Interviewer: The target is peptidyl-tRNA hydrolase from Bacillales: MEKKDEIVQYFVVNKELEMSAPKLAAQIAHVATIMTLKYQNEEDFQKWINGSQTKILLGGKETQLNKLIEQGFDFIIDEGRTEIPKNSLTVVGLKPMLKSEAQQYIKRLRLYR

The starting minibinder is: SRRRLARALFRETLRNLREMVSLIEKGQASSAAFAVAASEARNAAALLKRLGAPEYTDEARKAVEEAAGRFDNKDLKRILRILQ

In silico complex, binder last:
């Protein structure tokens, strides 16, 4: 079976932060909720939401997250509760798109962990 | 670069601020569209402030301060607090 092109939603987690699993889960939920409201009418989003809804978490340095933000992708700033510094850049989310299209943005990043 | 990122965040903050104001004027501050705009403005403002680009941060603060003076809206006040 070919692991060929499909529509997925990538998230890039700031691997320089020490987030607990519950904290990270909340950050992903935050950005995913806003992105759903923002992109729900796009063709790729509709194919994705009616298909696998695959989400993939990658790890990146903050400088790599900053580059994605410059390219217009969505992100979450943590308001500085516990665990991590106030106003930390925690996650950048890519809207659902073909894995092949995503490579120009994320090909150098590895799975989070 | 830091300056290019700060400019992008400044533009994003102002774009979403304008959307927030437009929705408030239409009586739609409880809509999903407002929630998105407020969230995006808040995140952009927070990262902008963290970058330490005062020319952009000061201009964003002035714009938000003007809007917060026109409307009694808790999300505008929250964004203003971030930029101070």
């Amino acid at each position: 079976m070919e692991k060929k092109d499909e529509i997925v939603q990538y998230f890039v987690v700031n691997k320089e932060l020490e987030m607990s699993a519950p904290k990270l889960a909340a950050q992903i939920a935050h950005v995913a909720t806003i992105m759903t409201l923002k992109y729900q009418n796009e063709e790729d989003f509709q194919k994705w939401i009616n298909g696998s809804q695959t989400k993939i978490l990658l790890g990146g340095k903050e400088t790599q997250l900053n580059k994605l933000i410059e390219q217009g992708f969505d992100f979450i700033i943590d308001e500085g509760r516990t665990e991590i510094p106030k106003n930390s850049l925690t996650v950048v989310g890519l809207k659902p798109m073909l894995k092949s299209e995503a490579q120009q943005y994320i090909k150098r990043l590895r799975l989070y962990r | 670069s830091r300056r290019r990122l700060a400019r992008a965040l400044f533009r994003e903050t102002l774009r979403n601020l304008r959307e927030m104001v437009s929705l408030i004027e239409k009586g739609q501050a409880s809509s999903a569209a407002f929630a998105v705009a407020a969230s995006e403005a808040r995140n952009a403002a927070a990262l902008l402030k963290r970058l330490g680009a005062p020319e952009y941060t000061d201009e964003a603060r002035k714009a938000v301060e003007e809007a917060a003076g026109r409307f009694d809206n808790k999300d505008l006040k929250r964004i203003l607090r971030i930029l101070q």

Designer: Every structure and effect discussed here is predicted, and none comes from a binding measurement.

Interviewer: The first candidate is N43R. In the binder's second helix, Asn43 rests against the target's Phe75 and Ile76 and hydrogen-bonds to the backbone of its Ile77. What does arginine do?

Designer: The predicted effect is strongly negative, so the starting design remains the parent, the one we build on. Arg43 cannot be placed with confidence. A long, charged side chain probably fits poorly where a short amide meets the target's strand.

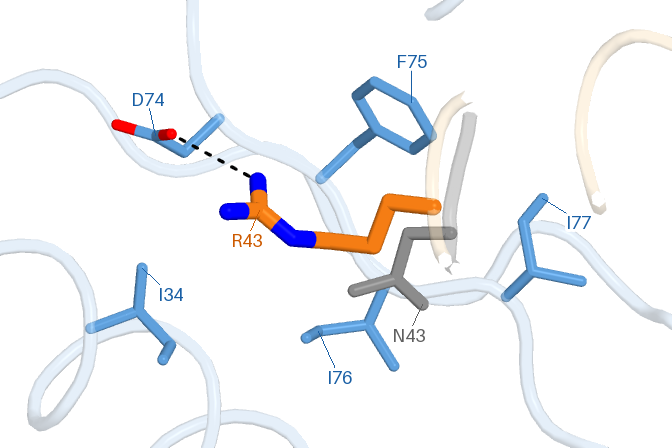
N43R is shown with the old side chain in gray, the new one in orange and target residues, including Phe75, Ile76 and Ile77, in blue. In every panel, a dashed line is a polar contact in that particular model; only those that persist from model to model count as bonds in the text.

Interviewer: What about E40D with A41G, in the same helix? Glu40 lies against the target's Lys38 and forms a salt bridge with it, close to the like-charged Asp74. Ala41 has no steady contact.

Designer: This pair has a positive predicted effect and is carried forward. Asp40 keeps the salt bridge and stays near Asp74, while Gly41 makes no lasting contact. That leaves the gain unexplained, and neither replacement can take the credit alone.

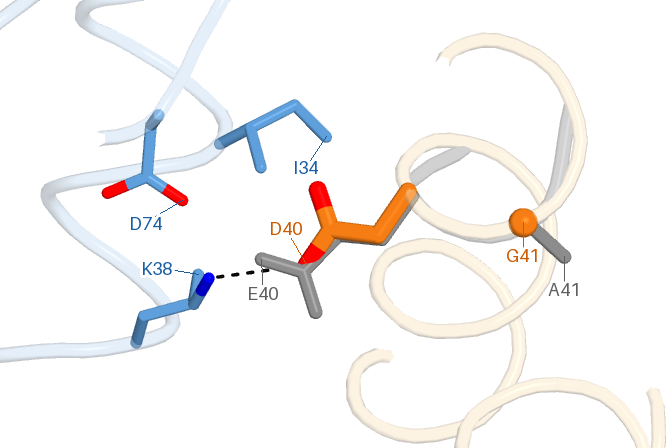
E40D and A41G are shown with the target's Ile34, Lys38 and Asp74.

Interviewer: P54K replaces a third-helix proline that has no stable contact with the target. Does it matter?

Designer: Yes, the predicted effect is positive, and Lys54 joins the parent. It doesn't engage the target either. Removing a proline may help the helix form, but that is an inference.

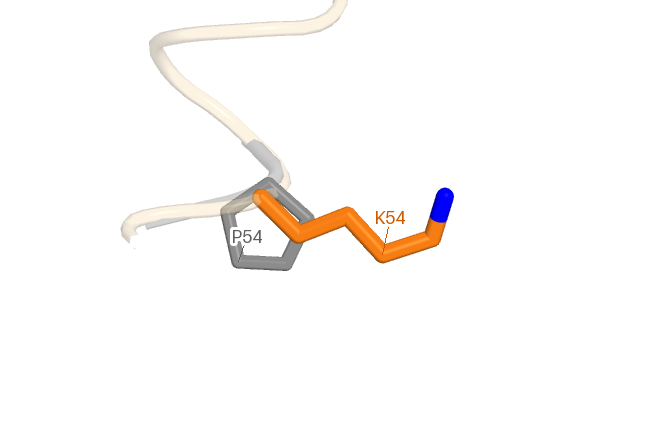
P54K is shown with no target residue close enough to draw.

Interviewer: Leu5, in the binder's first helix, nestles against the target's Asn66, Ile69 and Glu70. How does L5K fare?

Designer: It has a strongly negative predicted effect. Lys5 touches Glu70 and forms a salt bridge with it, but leaves Asn66 and Ile69, and the binder's Leu9 loses the target's Phe75. The charge pair apparently cannot make up for the lost hydrophobic packing.

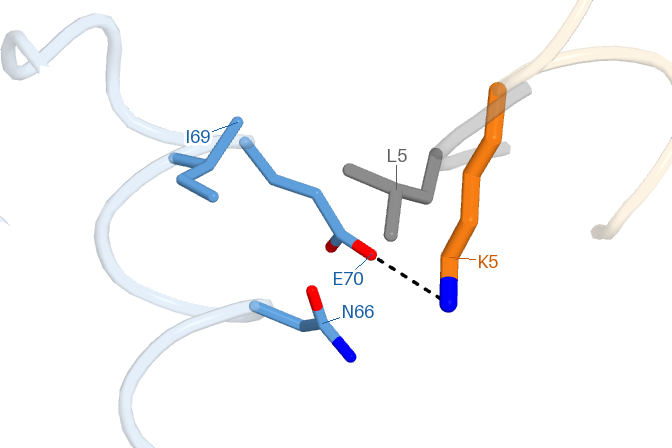
L5K is shown with the target's Asn66, Ile69 and Glu70.

Interviewer: In the current parent, Asn43 contacts the target's Phe75 and Ile76 and hydrogen-bonds to the backbone at Phe75 and Ile77. What happens with N43W?

Designer: The predicted effect is negative. Trp43 spreads over the target's His30, Ile34, Phe75, Ile76, Ile77 and Glu79, but the backbone hydrogen bonds vanish and nearby packing shifts. Those bonds seem to be worth more than the added surface.

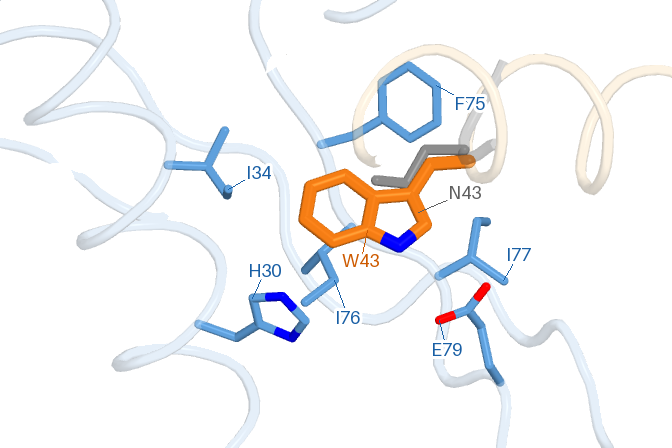
N43W is shown with the target's His30, Ile34, Phe75, Ile76, Ile77 and Glu79.

Interviewer: Next door on the binder, Ala44 only grazes the target's Phe75. What does A44L give?

Designer: A negative predicted effect. Leu44 does settle against Phe75, so the contacts alone don't explain it. The larger side chain may crowd an area that its neighbors already cover.

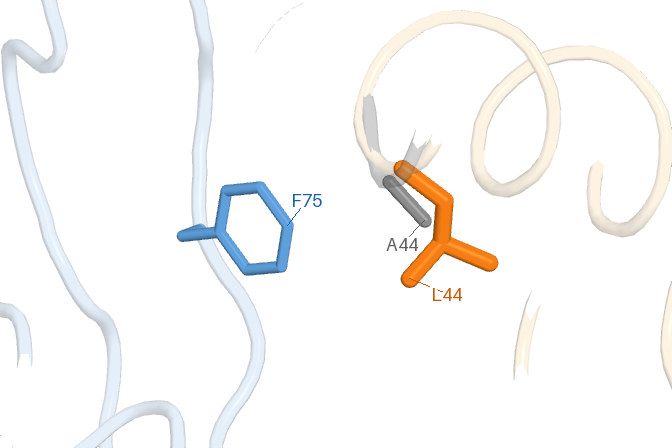
A44L is shown beside the target's Phe75.

Interviewer: Another candidate combines K26A and S39T. Lys26, in the first helix, has no regular partner, while Ser39, in the second, touches the target's Ile34. What is the result?

Designer: The predicted effect is neutral, and the parent stays as it is. Thr39 still touches Ile34, and Ala26 stays out of the interface, which probably explains why so little changes.

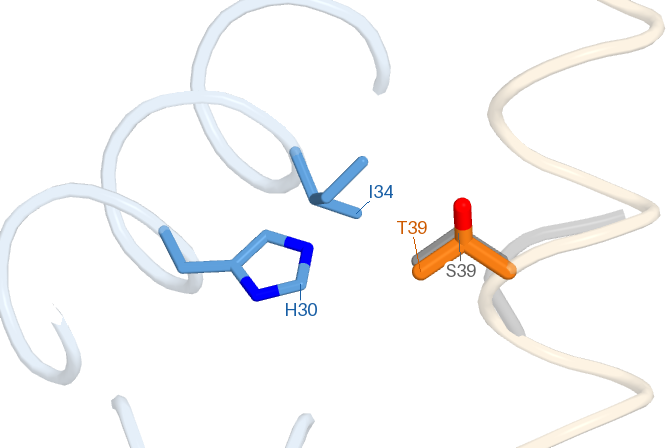
S39T is shown with the target's His30 and Ile34.

Interviewer: And L51V, at a second-helix leucine with no persistent target contact?

Designer: That is also neutral in the predictions and isn't kept. Val51 likewise finds no partner, so the interface appears indifferent to this trim.

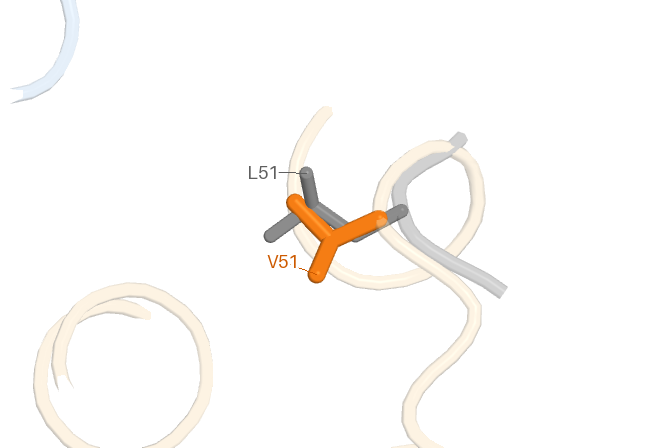
L51V is shown with no target residue within drawing range.

Interviewer: Consider D40R with A46V, both in the second helix. Asp40 pairs with the target's Lys38 near Asp74, and Ala46 sits on the target's Ile77.

Designer: Together they have a negative predicted effect. Arg40 forms a salt bridge with Asp74 but lies against the target's Ile34 and like-charged Lys38. Val46 keeps Ile77 and adds the target's Asn87. Meanwhile the binder's Asn43 loses its hydrogen bond to Ile77, and its Leu47 loses the target's Ile69. Repulsion or a nudged helix could be responsible, and the replacements can't be separated here.

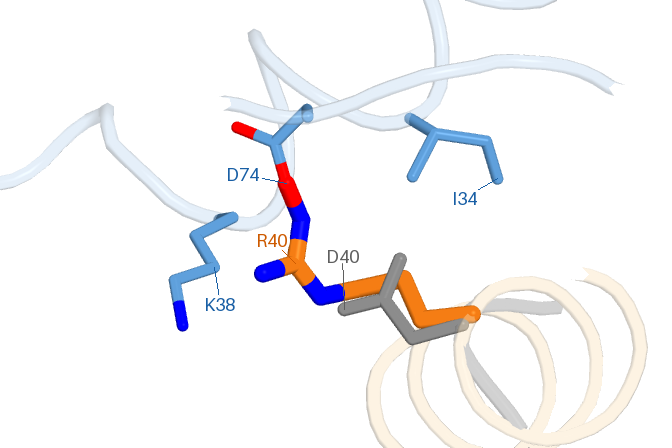
D40R is shown with the target's Ile34, Lys38 and Asp74.

Interviewer: How about S39Y with N43Q? Ser39 meets the target's Ile34, and Asn43 bonds to the target's backbone at Phe75 and Ile77.

Designer: Here the predicted effect is strongly negative. Tyr39 keeps Ile34 and hydrogen-bonds to the backbone of Phe75, while Gln43 merely leans on Phe75. As with arginine and tryptophan, a longer residue seems unable to reproduce asparagine's bonding, although the tyrosine may share the blame.

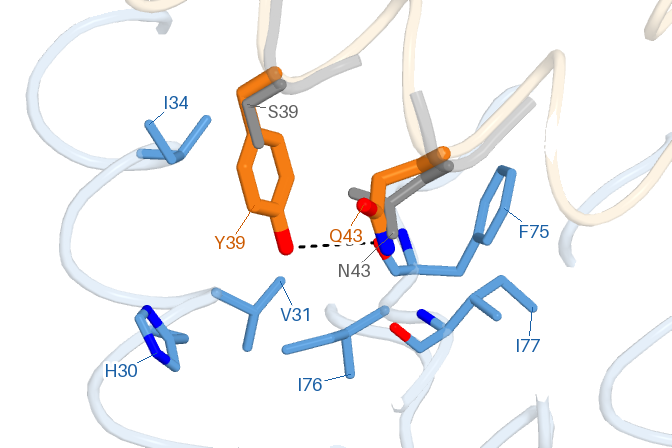
S39Y and N43Q are shown with target residues including Ile34, Phe75, Ile76 and Ile77.

Interviewer: Ser1, in the loop that begins the binder, just brushes the target's Glu70. What comes of S1R?

Designer: Its predicted effect is negative. Arg1 makes no steady contact, even with an opposite charge available on Glu70. The contacts offer no clear reason for the loss.

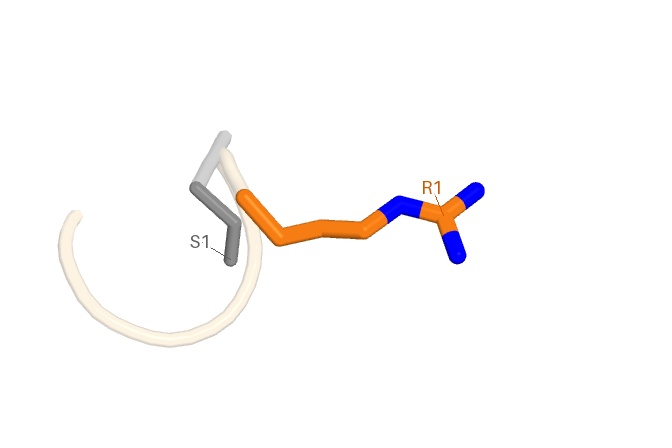
S1R is shown with no target residue near enough to appear.

Interviewer: F10A and R81E fall in the binder's first and fourth helices, and neither old residue engages the target. How do they compare with the parent?

Designer: They come out neutral in predicted effect and are left behind. Ala10 and Glu81 also stay off the target, which may be why such changes in size and charge are tolerated.

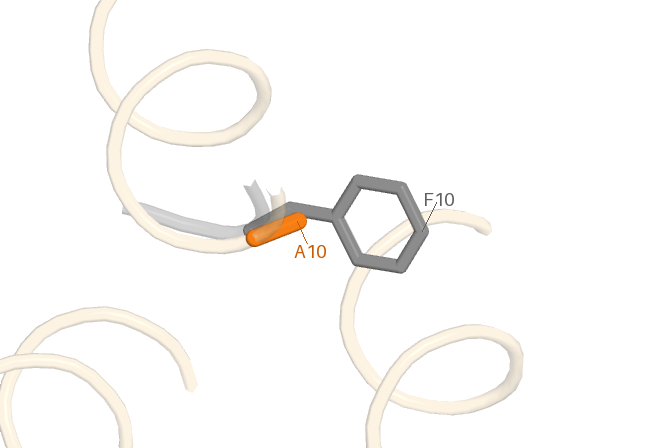
F10A is shown with no target residue close enough to draw.

Interviewer: Leu47, in the binder's second helix, lies against the target's Ile69, Phe75 and Ile77. What does L47Y do?

Designer: The predicted effect is positive, and this candidate becomes the parent. Tyr47 keeps those contacts, reaches the target's Leu89 and Asn66, and hydrogen-bonds to Asn66. The binder's Arg50 also settles against the target's Asn87. Tyrosine plausibly suits a hydrophobic patch with a polar rim, covering the patch with its ring and meeting the rim with its hydroxyl.

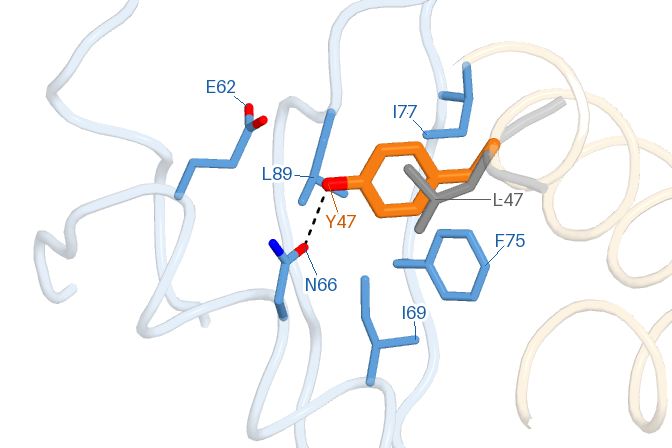
L47Y is shown with target residues including Asn66, Ile69, Phe75, Ile77 and Leu89.

Interviewer: Back at the binder's Leu5, which touches the target's Asn66, Ile69 and Glu70, what about L5F?

Designer: That replacement has a negative predicted effect. Phe5 keeps the same partners, and the binder's Tyr47 gains a hydrogen bond to the target's Glu62, but the binder's Leu9 comes away from Phe75. The ring may be too bulky for the first helix to sit as before.

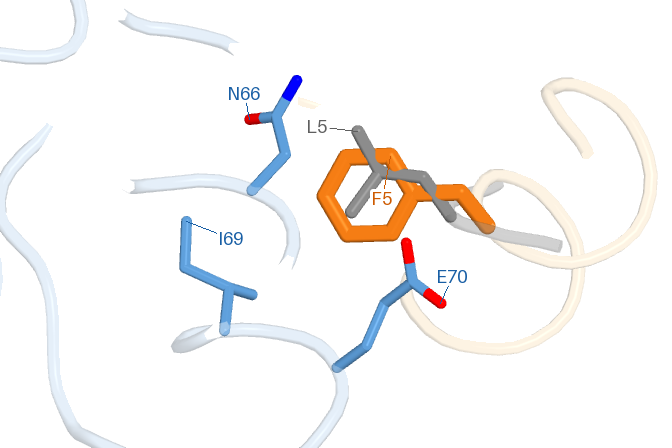
L5F is shown with the target's Asn66, Ile69 and Glu70.

Interviewer: Now take R15F with A46I. Arg15, in the first helix, is near the target's like-charged Lys38, and Ala46 contacts the target's Ile77.

Designer: The net predicted effect is neutral, so neither is kept. Phe15 removes the like-charge pairing but finds no partner, and Ile46 reaches the target's Ile77, Glu79 and Asn87. However, the binder's Ser39 loses Ile34, and its Arg50 no longer rests on Asn87. The gains and losses may cancel.

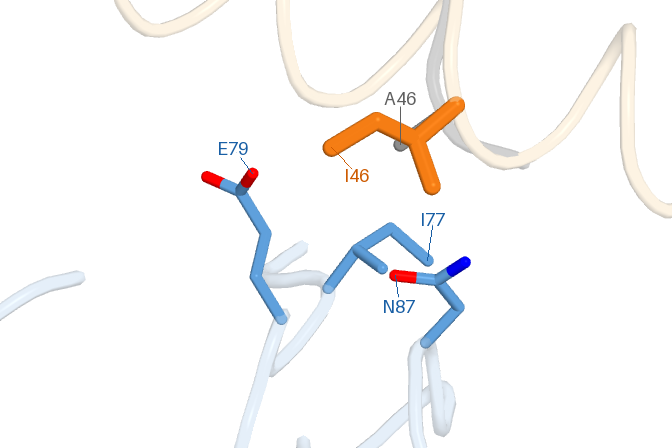
A46I is shown with the target's Ile77, Glu79 and Asn87.

Interviewer: What of A8V with A33E? Ala8, in the first helix, scarcely reaches the target's Glu70, and Ala33, in the second, has no stable contact.

Designer: The predictions show a neutral effect, leaving the parent unchanged. Val8 now rests on Glu70, while Glu33 remains unpaired. A small nonpolar contact with a charged residue probably adds little.

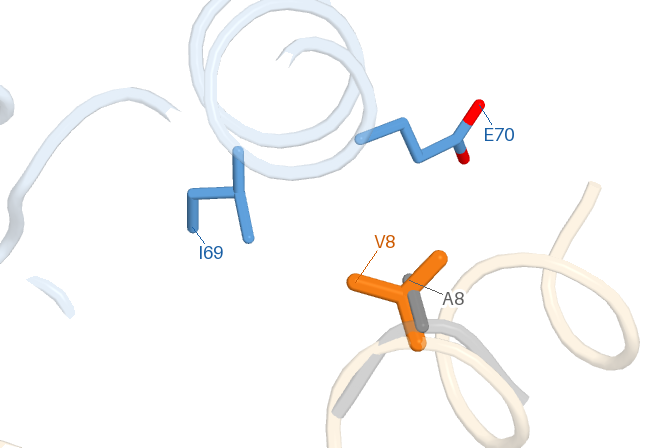
A8V is shown with the target's Ile69 and Glu70.

Interviewer: L5N puts an amide where the binder's leucine meets the target's Asn66, Ile69 and Glu70. How does that go?

Designer: The predicted effect is strongly negative. Asn5 retains only Glu70. Taken with lysine and phenylalanine, this suggests that the site needs a medium-sized hydrophobic side chain, and that polarity costs more than extra bulk.

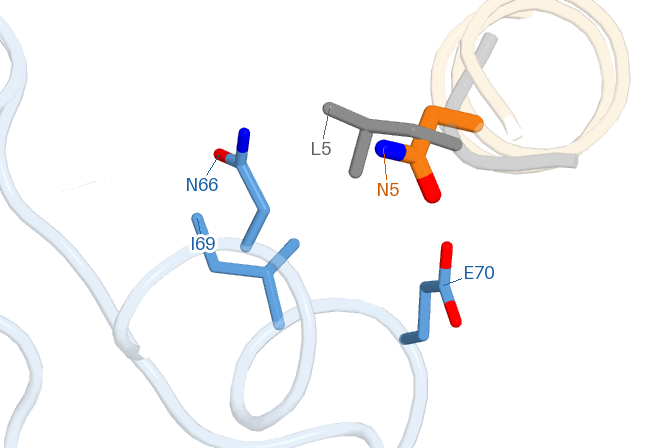
L5N is shown with the target's Asn66, Ile69 and Glu70.

Interviewer: And A46V with Y47T? Ala46 sits on the target's Ile77, while Tyr47 bonds to the target's Asn66 and covers its Ile69, Phe75, Ile77 and Leu89.

Designer: For this pair, the predicted effect is strongly negative. Val46 adds the target's Asn87, but Thr47 only skims Phe75 and Ile77, and the binder's Ser39 and Arg50 lose packing. Uncovering the hydrophobic patch is the likely cause, though valine is never tested alone and may contribute.

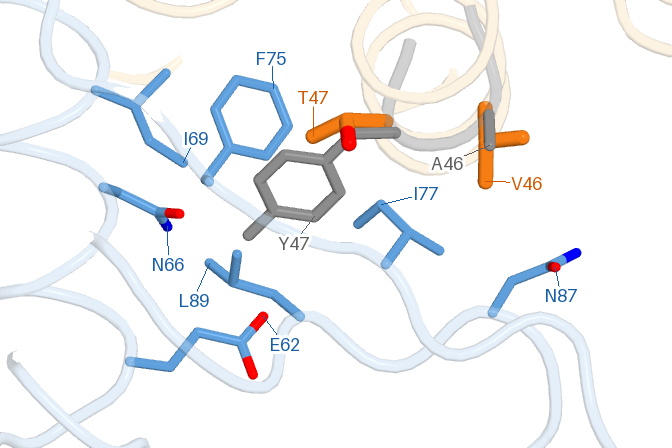
A46V and Y47T are shown with target residues including Asn66, Ile69, Phe75, Ile77, Asn87 and Leu89.

Interviewer: Which candidate is best overall?

Designer: The one carrying E40D, A41G, P54K and L47Y. Against the start, its predicted effect is strongly positive, and its interface is modelled with confidence. Its sequence is: SRRRLARALFRETLRNLREMVSLIEKGQASSAAFAVAASDGRNAAAYLKRLGAKEYTDEARKAVEEAAGRFDNKDLKRILRILQ

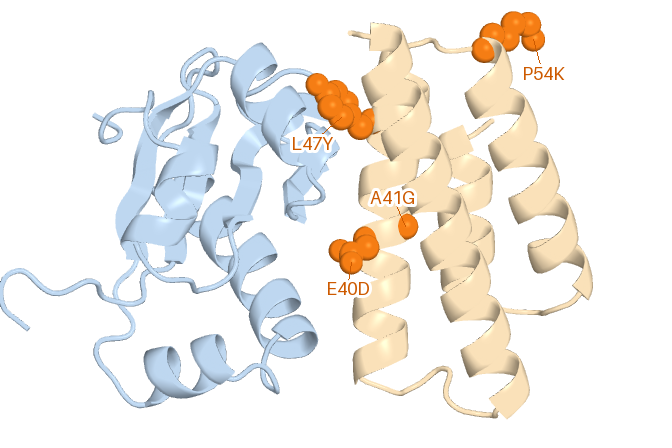
The whole final complex is shown with the target in pale blue, the binder in pale orange and the side chains that differ from the start as orange spheres.

Interviewer: So what does this target want from a binder?

Designer: The predictions favor a helix fitted closely to the target's strand from Phe75 to Ile77. On the binder, that means asparagine at 43 to hydrogen-bond with the strand's backbone, and tyrosine at 47 to cover the hydrophobic patch and reach the target's Asn66. From the first helix, they favor Leu5 against the target's Ile69, with Leu9 resting on Phe75.

Around that center, the binder's Arg4, Asp40, Arg50 and Arg78 form modelled salt bridges with the target's Glu70, Lys38, Glu62 and Glu79, respectively, though no candidate isolates their value. Away from the interface, lysine is favored over proline at binder position 54.

The predictions argue against longer side chains at binder position 43, polar or bulkier ones at 5, leucine at 44, arginine at 1 and probably a small residue at 47. Enlarging Ala46 brings no gain in the combinations tried. Above all, they disfavor extra contacts that come at the expense of the backbone hydrogen bonds or the existing hydrophobic fit.